The target is an HPt domain-containing protein from Nitrospira.

Target sequence: MQTPPPASSDRVLVRIERDFESIVPGFLANRKKDLHTLHRALAEKDFRTIQLLGHRMKGDGGGYGFDRISEIGGVMELAAQRQDYAASEQHIKQLEHFLACVHIEYV

Starting nanobody, numbered sequentially along the chain: QVQLQESGGGLVQAGGSLRLSCAASGNTNSITYMGWYRQAPGKEREFVAGIYEDVPDEADSVKGRFTISRDNAKNTVYLQMNSLKPEDTAVYYCAAAIRGKRKLYWGQGTQVTVSS

Modelled complex:
Amino acid sequence: MQTPPPASSDRVLVRIERDFESIVPGFLANRKKDLHTLHRALAEKDFRTIQLLGHRMKGDGGGYGFDRISEIGGVMELAAQRQDYAASEQHIKQLEHFLACVHIEYV
Amino acid sequence: QVQLQESGGGLVQAGGSLRLSCAASGNTNSITYMGWYRQAPGKEREFVAGIYEDVPDEADSVKGRFTISRDNAKNTVYLQMNSLKPEDTAVYYCAAAIRGKRKLYWGQGTQVTVSS
Repeated sequence: MQTPPPASSDRVLVRIERDFESIVPGFLANRKKDLHTLHRALAEKDFRTIQLLGHRMKGDGGGYGFDRISEIGGVMELAAQRQDYAASEQHIKQLEHFLACVHIEYV
Repeated sequence: QVQLQESGGGLVQAGGSLRLSCAASGNTNSITYMGWYRQAPGKEREFVAGIYEDVPDEADSVKGRFTISRDNAKNTVYLQMNSLKPEDTAVYYCAAAIRGKRKLYWGQGTQVTVSS
């Protein structure tokens, strides 16, 4: 048995039930599209769009094992509700980091 | 709870076409995913095609021959199966996922038999 590489500071490991293997690529692809939309919305100060996408992510993430996406969606929704540019930007960066670093282990 | 009803299976010659339908009923307003899986005798069930919200995907083994589509107003997913091969012979199952639920709901399956 070889030593696994150390837990990377830039990897986020998510364990997903194998039954959802066919769902995860589409789910993540849509979150990457959302990220693009969120960057545009932030630049235009379109907090209603940020709030809508945050709300959807809050409701959707945990159901497929992406609890972190639900957490980010929830705080993003709240920041957008109060039109807080800095908080909204922070949470969009959190999503960007997660999507860039996530690795899936199907169990 | 969601109930799934497949239809459109049958016997077809190699090179032919079939269109499978799967209609969902029950708590359908929260469906986020519908897809098709198949199981041939002695083999494990395998993914064929699925659509998550507006993102379709087809397995490499059927790409270019099978197309998945969805009518959201009817809560129905379709699998257009062209250029069928004997290797496509299987029971085809519809599956659905509901927002916030860690569970797939399954239909009872429809038989597709492709003869040479």

All structures and binding effects here are computed, and none has been tested in the lab.

The first trial is I98T, in the nanobody's CDR3, where isoleucine only grazes the target's Y64. Predicted affinity is essentially unchanged, so the starting design remains the parent, the best design so far. Threonine makes the same faint contact, probably too peripheral for its polarity to matter.

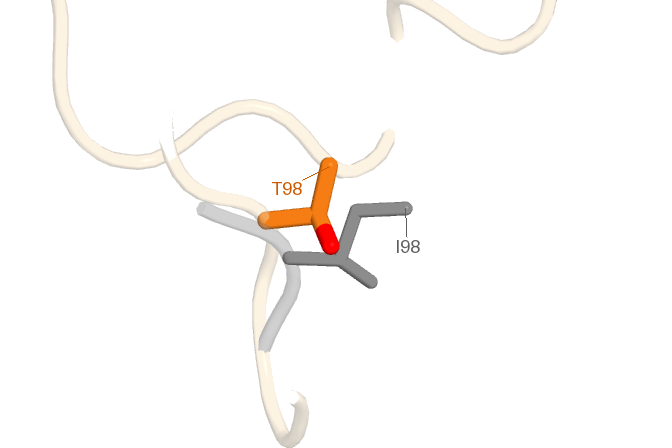
I98T, with no target residue near enough to draw; close-ups show the old side chain in gray, the new in orange and target residues in blue. Dashes in these pictures mark polar contacts in a single prediction; some don't hold up in repeat predictions, and the text doesn't count them.

Y52F removes the hydroxyl from a CDR2 tyrosine that rests against target residues I23, G26, F27 and Y64. The model sees no real difference, and the parent stays. Phenylalanine covers the same largely nonpolar patch, suggesting that the ring does the work, although the binder's R102 slips off target F20.

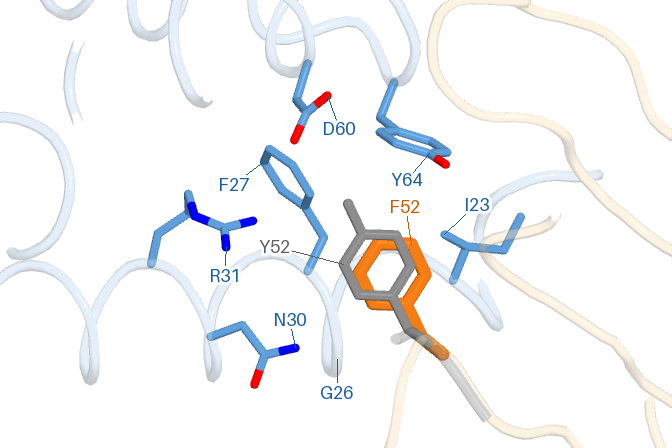
Y52F with target I23, G26, F27, N30, R31, D60 and Y64.

D57L replaces a CDR2 aspartate that has no consistent contact with the target. It is predicted to strengthen binding greatly, and this design becomes the parent. Leucine settles against target S22, while the binder's D54 gains a salt bridge to target K33. Trading an unpartnered charge for a nonpolar contact plausibly helps the whole loop sit better.

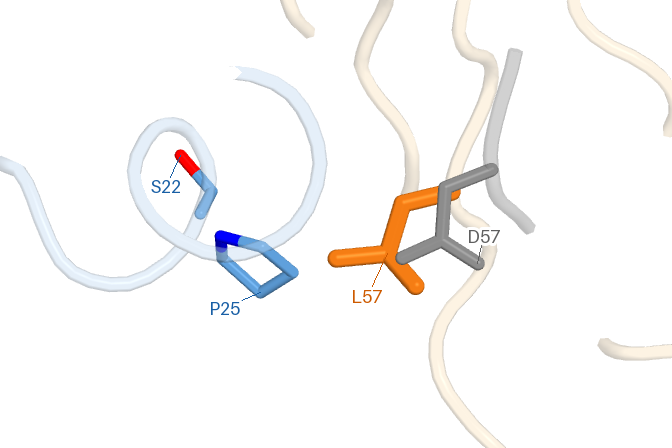
D57L with target S22 and P25.

Next comes K103W, at a CDR3 lysine that brushes target F20. The variant is less likely to bind, by the model, and is dropped. Tryptophan gets no better hold on F20, and the binder's E53 loses its salt bridge to target R31. A large nonpolar ring may be a liability where it finds so little to cover.

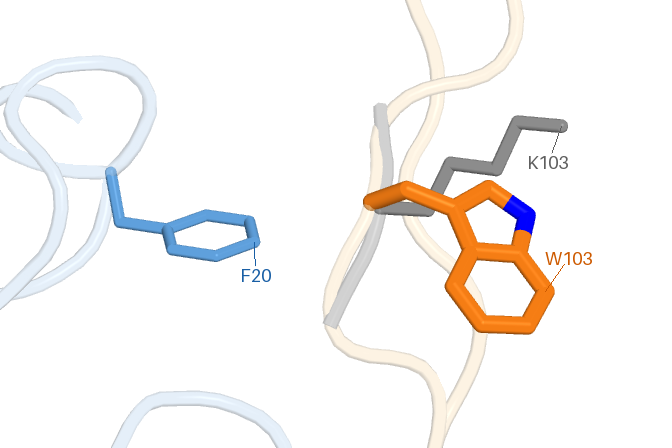
K103W with target F20.

R102I changes a CDR3 arginine that lies against target F20 and G63. Predicted affinity decreases sharply, so arginine stays. Isoleucine touches both residues, but the binder's L104 loses contact with F20. In the starting model, arginine also pairs with target D67 and hydrogen-bonds to the backbone of G62, which suggests a need for its long, charged side chain.

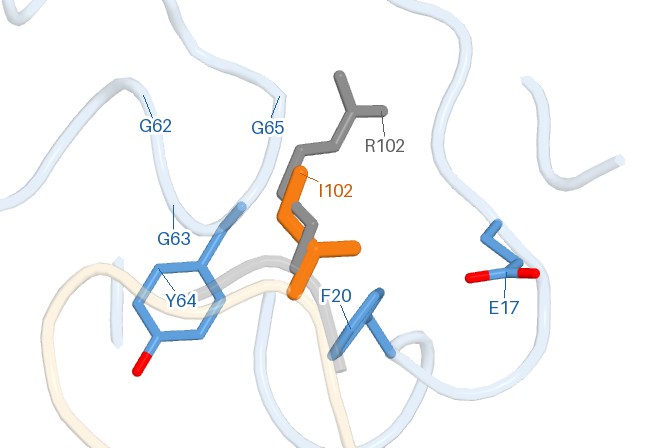
R102I with target E17, F20, G62, G63, Y64 and G65.

K103F returns to the lysine at the edge of target F20. The result is a predicted loss, and the parent is kept. Like tryptophan, phenylalanine only skims F20. The contacts offer no clear cause, though losing a positive charge could matter on a target with acidic residues such as D19.

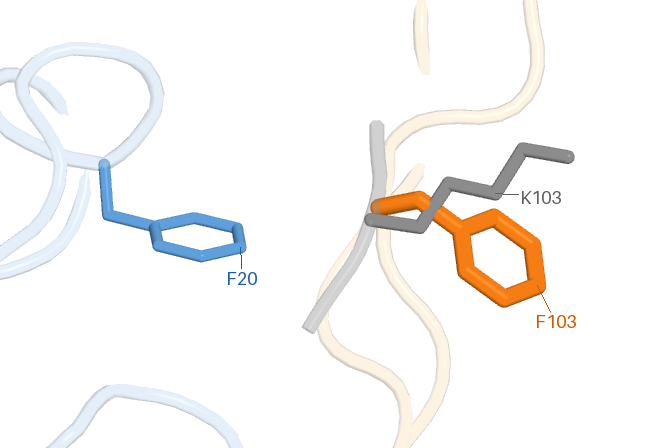
K103F with target F20.

Y33Q alters a CDR1 tyrosine that hydrogen-bonds to target S22 and nestles against S22 and I23. By the model, this design is far less likely to bind, and it is set aside. No reliable bound arrangement emerges, so its contacts cannot be read. Glutamine can form hydrogen bonds but presumably cannot reproduce tyrosine's shape and reach.

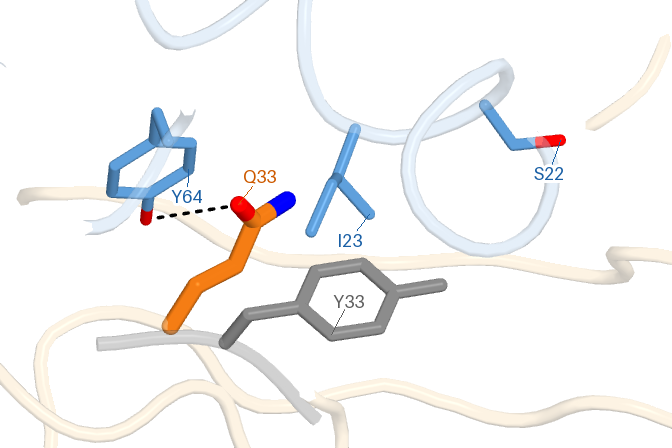
Y33Q with target S22, I23 and Y64.

K103R puts arginine in place of the binder lysine that grazes target F20. Predicted binding holds steady, and the parent is unchanged. Arginine also makes little contact, but unlike the aromatic replacements it preserves the charge. The bridge from binder E53 to target R31 disappears here too, so that alone is unlikely to explain tryptophan's result.

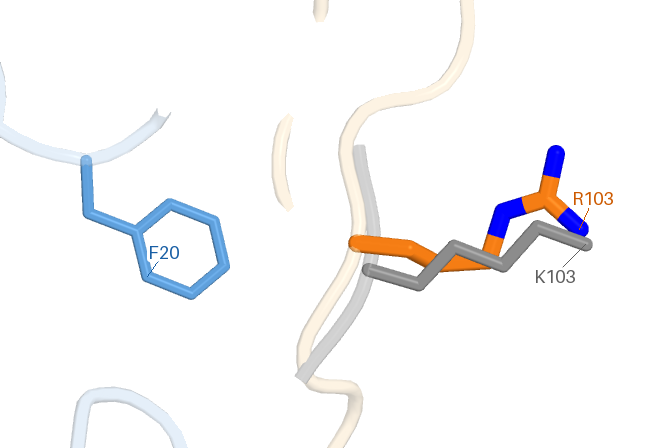
K103R with target F20.

With Y33K, lysine replaces the binder tyrosine that meets target S22 and I23. This brings a large predicted loss and is not kept. The model cannot place the nanobody with confidence. A flexible, charged chain is probably a poor substitute for a ring beside nonpolar I23.

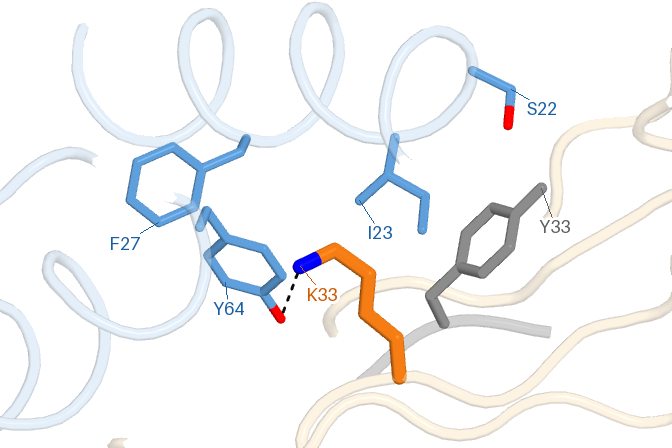
Y33K with target S22, I23, F27 and Y64.

Y33V tries a small, branched side chain at the same contact with target S22 and I23. Predicted affinity decreases steeply, and tyrosine remains. The binding geometry is again uncertain, but valine is much shorter and has no side-chain group that could hydrogen-bond to S22.

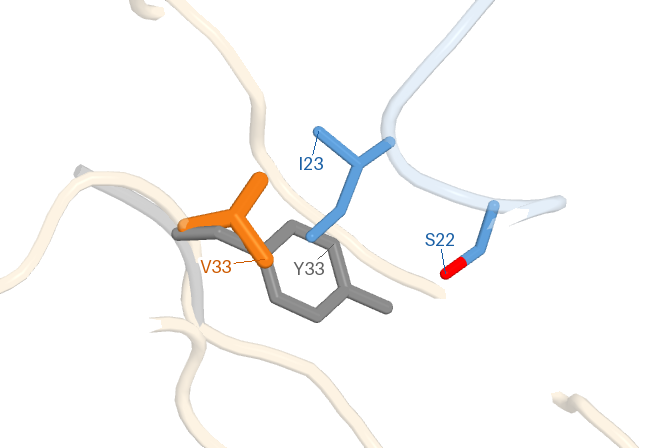
Y33V, overlaid on the parent's pose, with target S22 and I23.

Y33L offers a longer aliphatic chain in place of the tyrosine bonded to target S22. It is predicted to weaken binding severely and is discarded. Leucine touches I23 but loses S22, and the interface rearranges. The binder's Y37 moves from S22 to the backbone of target D19, and its R45 pairs with D19. Binder Y52 leaves I23 and G26 and bonds to target R31. These new contacts apparently cannot replace the original fit.

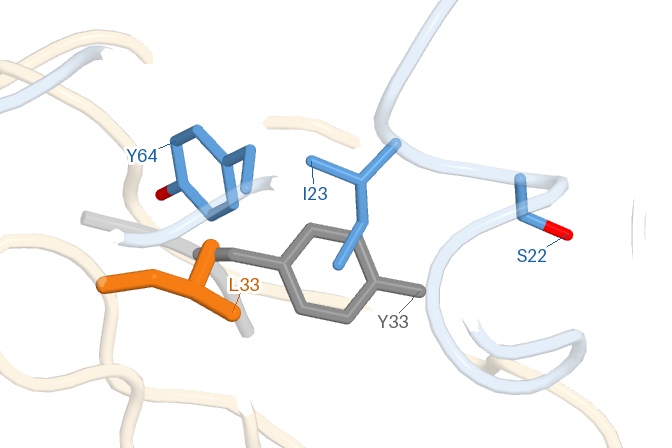
Y33L with target S22, I23 and Y64.

I98L swaps the CDR3 isoleucine on the fringe of target Y64 for its isomer. The prediction hardly moves, and the parent stands. Leucine's contact is just as marginal, which, together with the threonine result, suggests a tolerant position.

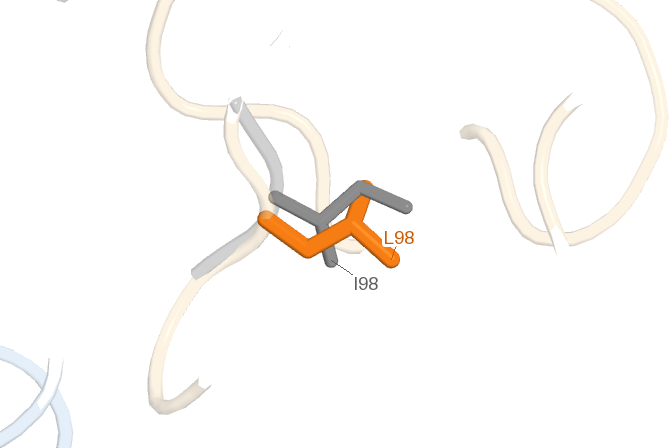
I98L, with no target residue near enough to draw.

Y33F removes only the hydroxyl from the tyrosine that contacts target S22 and I23. The predicted loss is large, so the mutation is dropped. The ring retains I23 but loses S22. Binder Y37 and R45 again turn to target D19, binder R99 meets G59, and binder D54 lets go of target N30 and K33. The hydroxyl that seems dispensable at binder position 52 appears here to hold the interface in register.

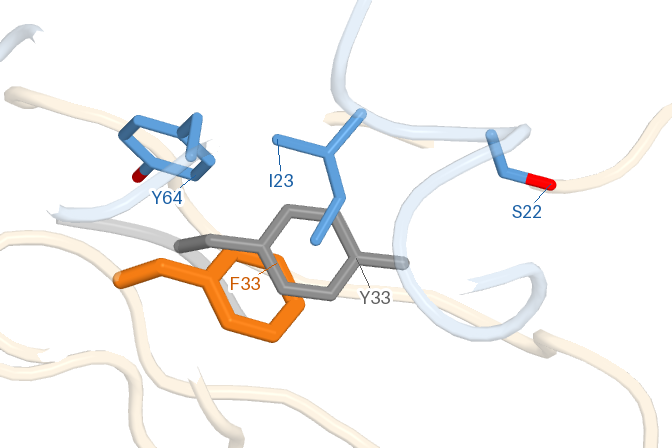
Y33F with target S22, I23 and Y64.

V55I enlarges a CDR2 valine that sits against target G26. Predicted affinity decreases, and valine is retained. Isoleucine reaches further, to target A29 and K33, but the binder loses its links from E53 to R31, D54 to N30 and L57 to S22. The extra bulk may push the loop out of position.

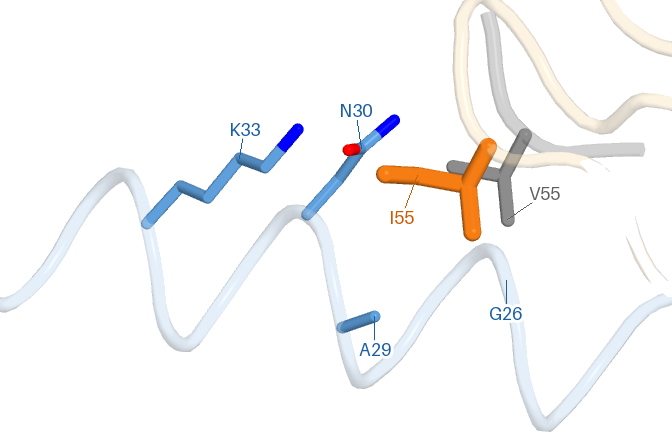
V55I with target G26, A29, N30 and K33.

L104N puts a polar amide in place of a CDR3 leucine that leans on target D19 and F20. The model makes this variant much less likely to bind, and it goes no further. Asparagine scarcely reaches either residue, probably leaving F20 without a good nonpolar partner.

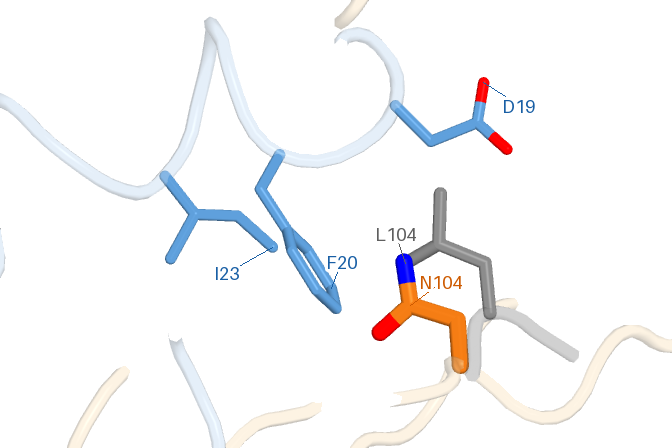
L104N with target D19, F20 and I23.

T32Q lengthens a CDR1 residue that hydrogen-bonds to target Y64. It gives a predicted gain and joins D57L in the parent. Glutamine keeps that bond, lies against Y64 and adds a hydrogen bond to target D60. Its longer reach seems to let it engage both residues at once.

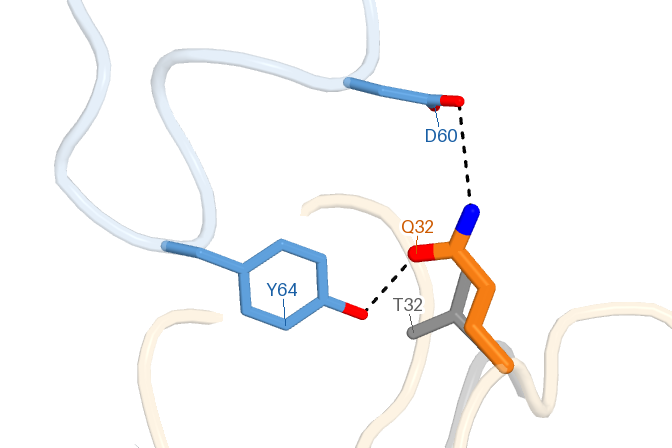
T32Q with target D60 and Y64.

E53Q neutralizes a CDR2 glutamate that hydrogen-bonds to target N30 and sits near the like charge of target D60. The mutation is predicted to weaken binding, so glutamate stays. Glutamine keeps the N30 bond and removes the repulsion, leaving the result unexplained by these contacts. Attraction to target R31, glutamate's partner in earlier designs, may still count.

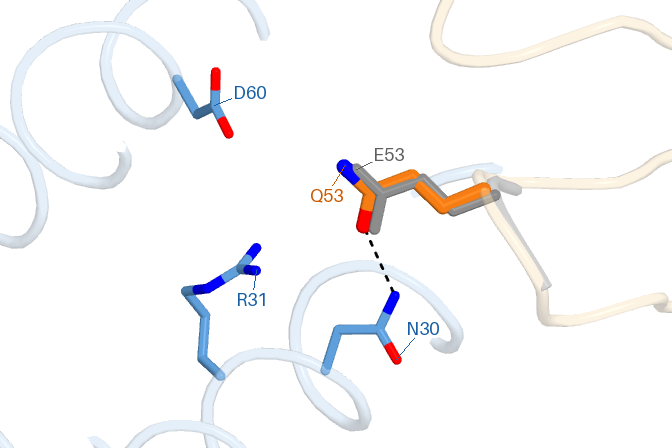
E53Q with target N30, R31 and D60.

Y33W places a larger aromatic group where the binder's tyrosine engages target S22 and I23. Predicted affinity decreases, and the parent is retained. Tryptophan keeps I23 but makes no bond to S22, while binder L57 shifts from S22 to target P25. Its broad ring may preserve some packing, but it does not appear to replace the hydroxyl.

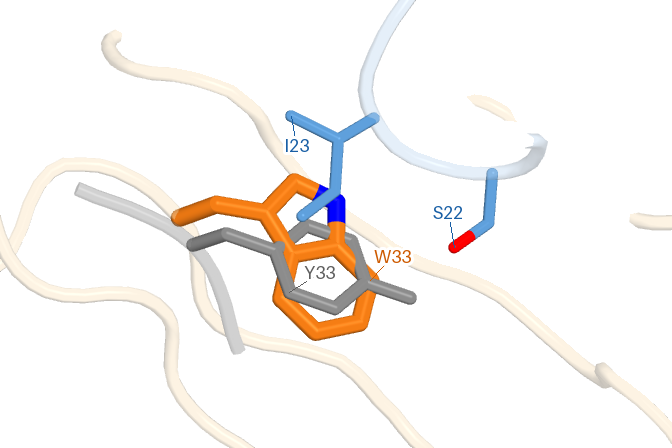
Y33W with target S22 and I23.

The best design overall is T32Q/D57L. It has a confidently modeled interface and is predicted to bind far more strongly than the starting nanobody.

Final sequence: QVQLQESGGGLVQAGGSLRLSCAASGNTNSIQYMGWYRQAPGKEREFVAGIYEDVPLEADSVKGRFTISRDNAKNTVYLQMNSLKPEDTAVYYCAAAIRGKRKLYWGQGTQVTVSS

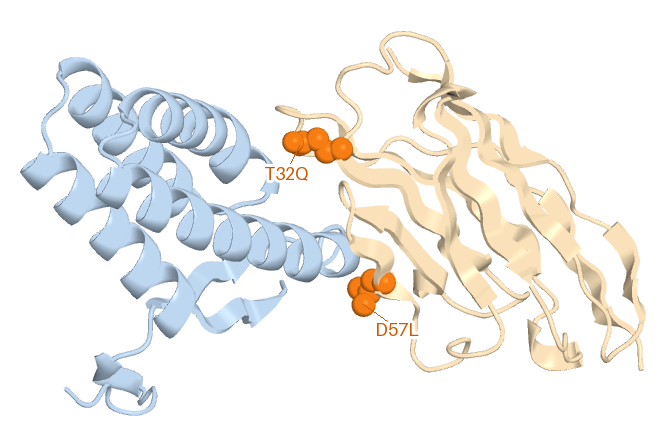
The final complex, with the target in pale blue, the binder in pale orange and the T32Q and D57L side chains as orange spheres.

Against this target, the predictions favor a binder anchored around S22 and I23. That calls for tyrosine at binder position 33, with both ring and hydroxyl, and leucine at 57, alongside framework residues Y37 and F47. They also favor an aromatic ring at 52 over the target's I23, G26, F27 and Y64, a compact valine at 55 against G26, and nonpolar leucine at 104 against F20.

Around that core, the modeled interface relies on polar side chains that reach their partners. Binder Q32 bonds to target D60 and Y64, binder E53 and D54 engage the N30 and K33 region, and binder R99 and R102 pair with target D60 and D67. Position 98 tolerates the changes tried, while 103 does best with a positive charge. The predictions argue against replacing Y33, putting aromatics at 103, enlarging V55, making L104 polar, or giving up the charge at E53 or R102.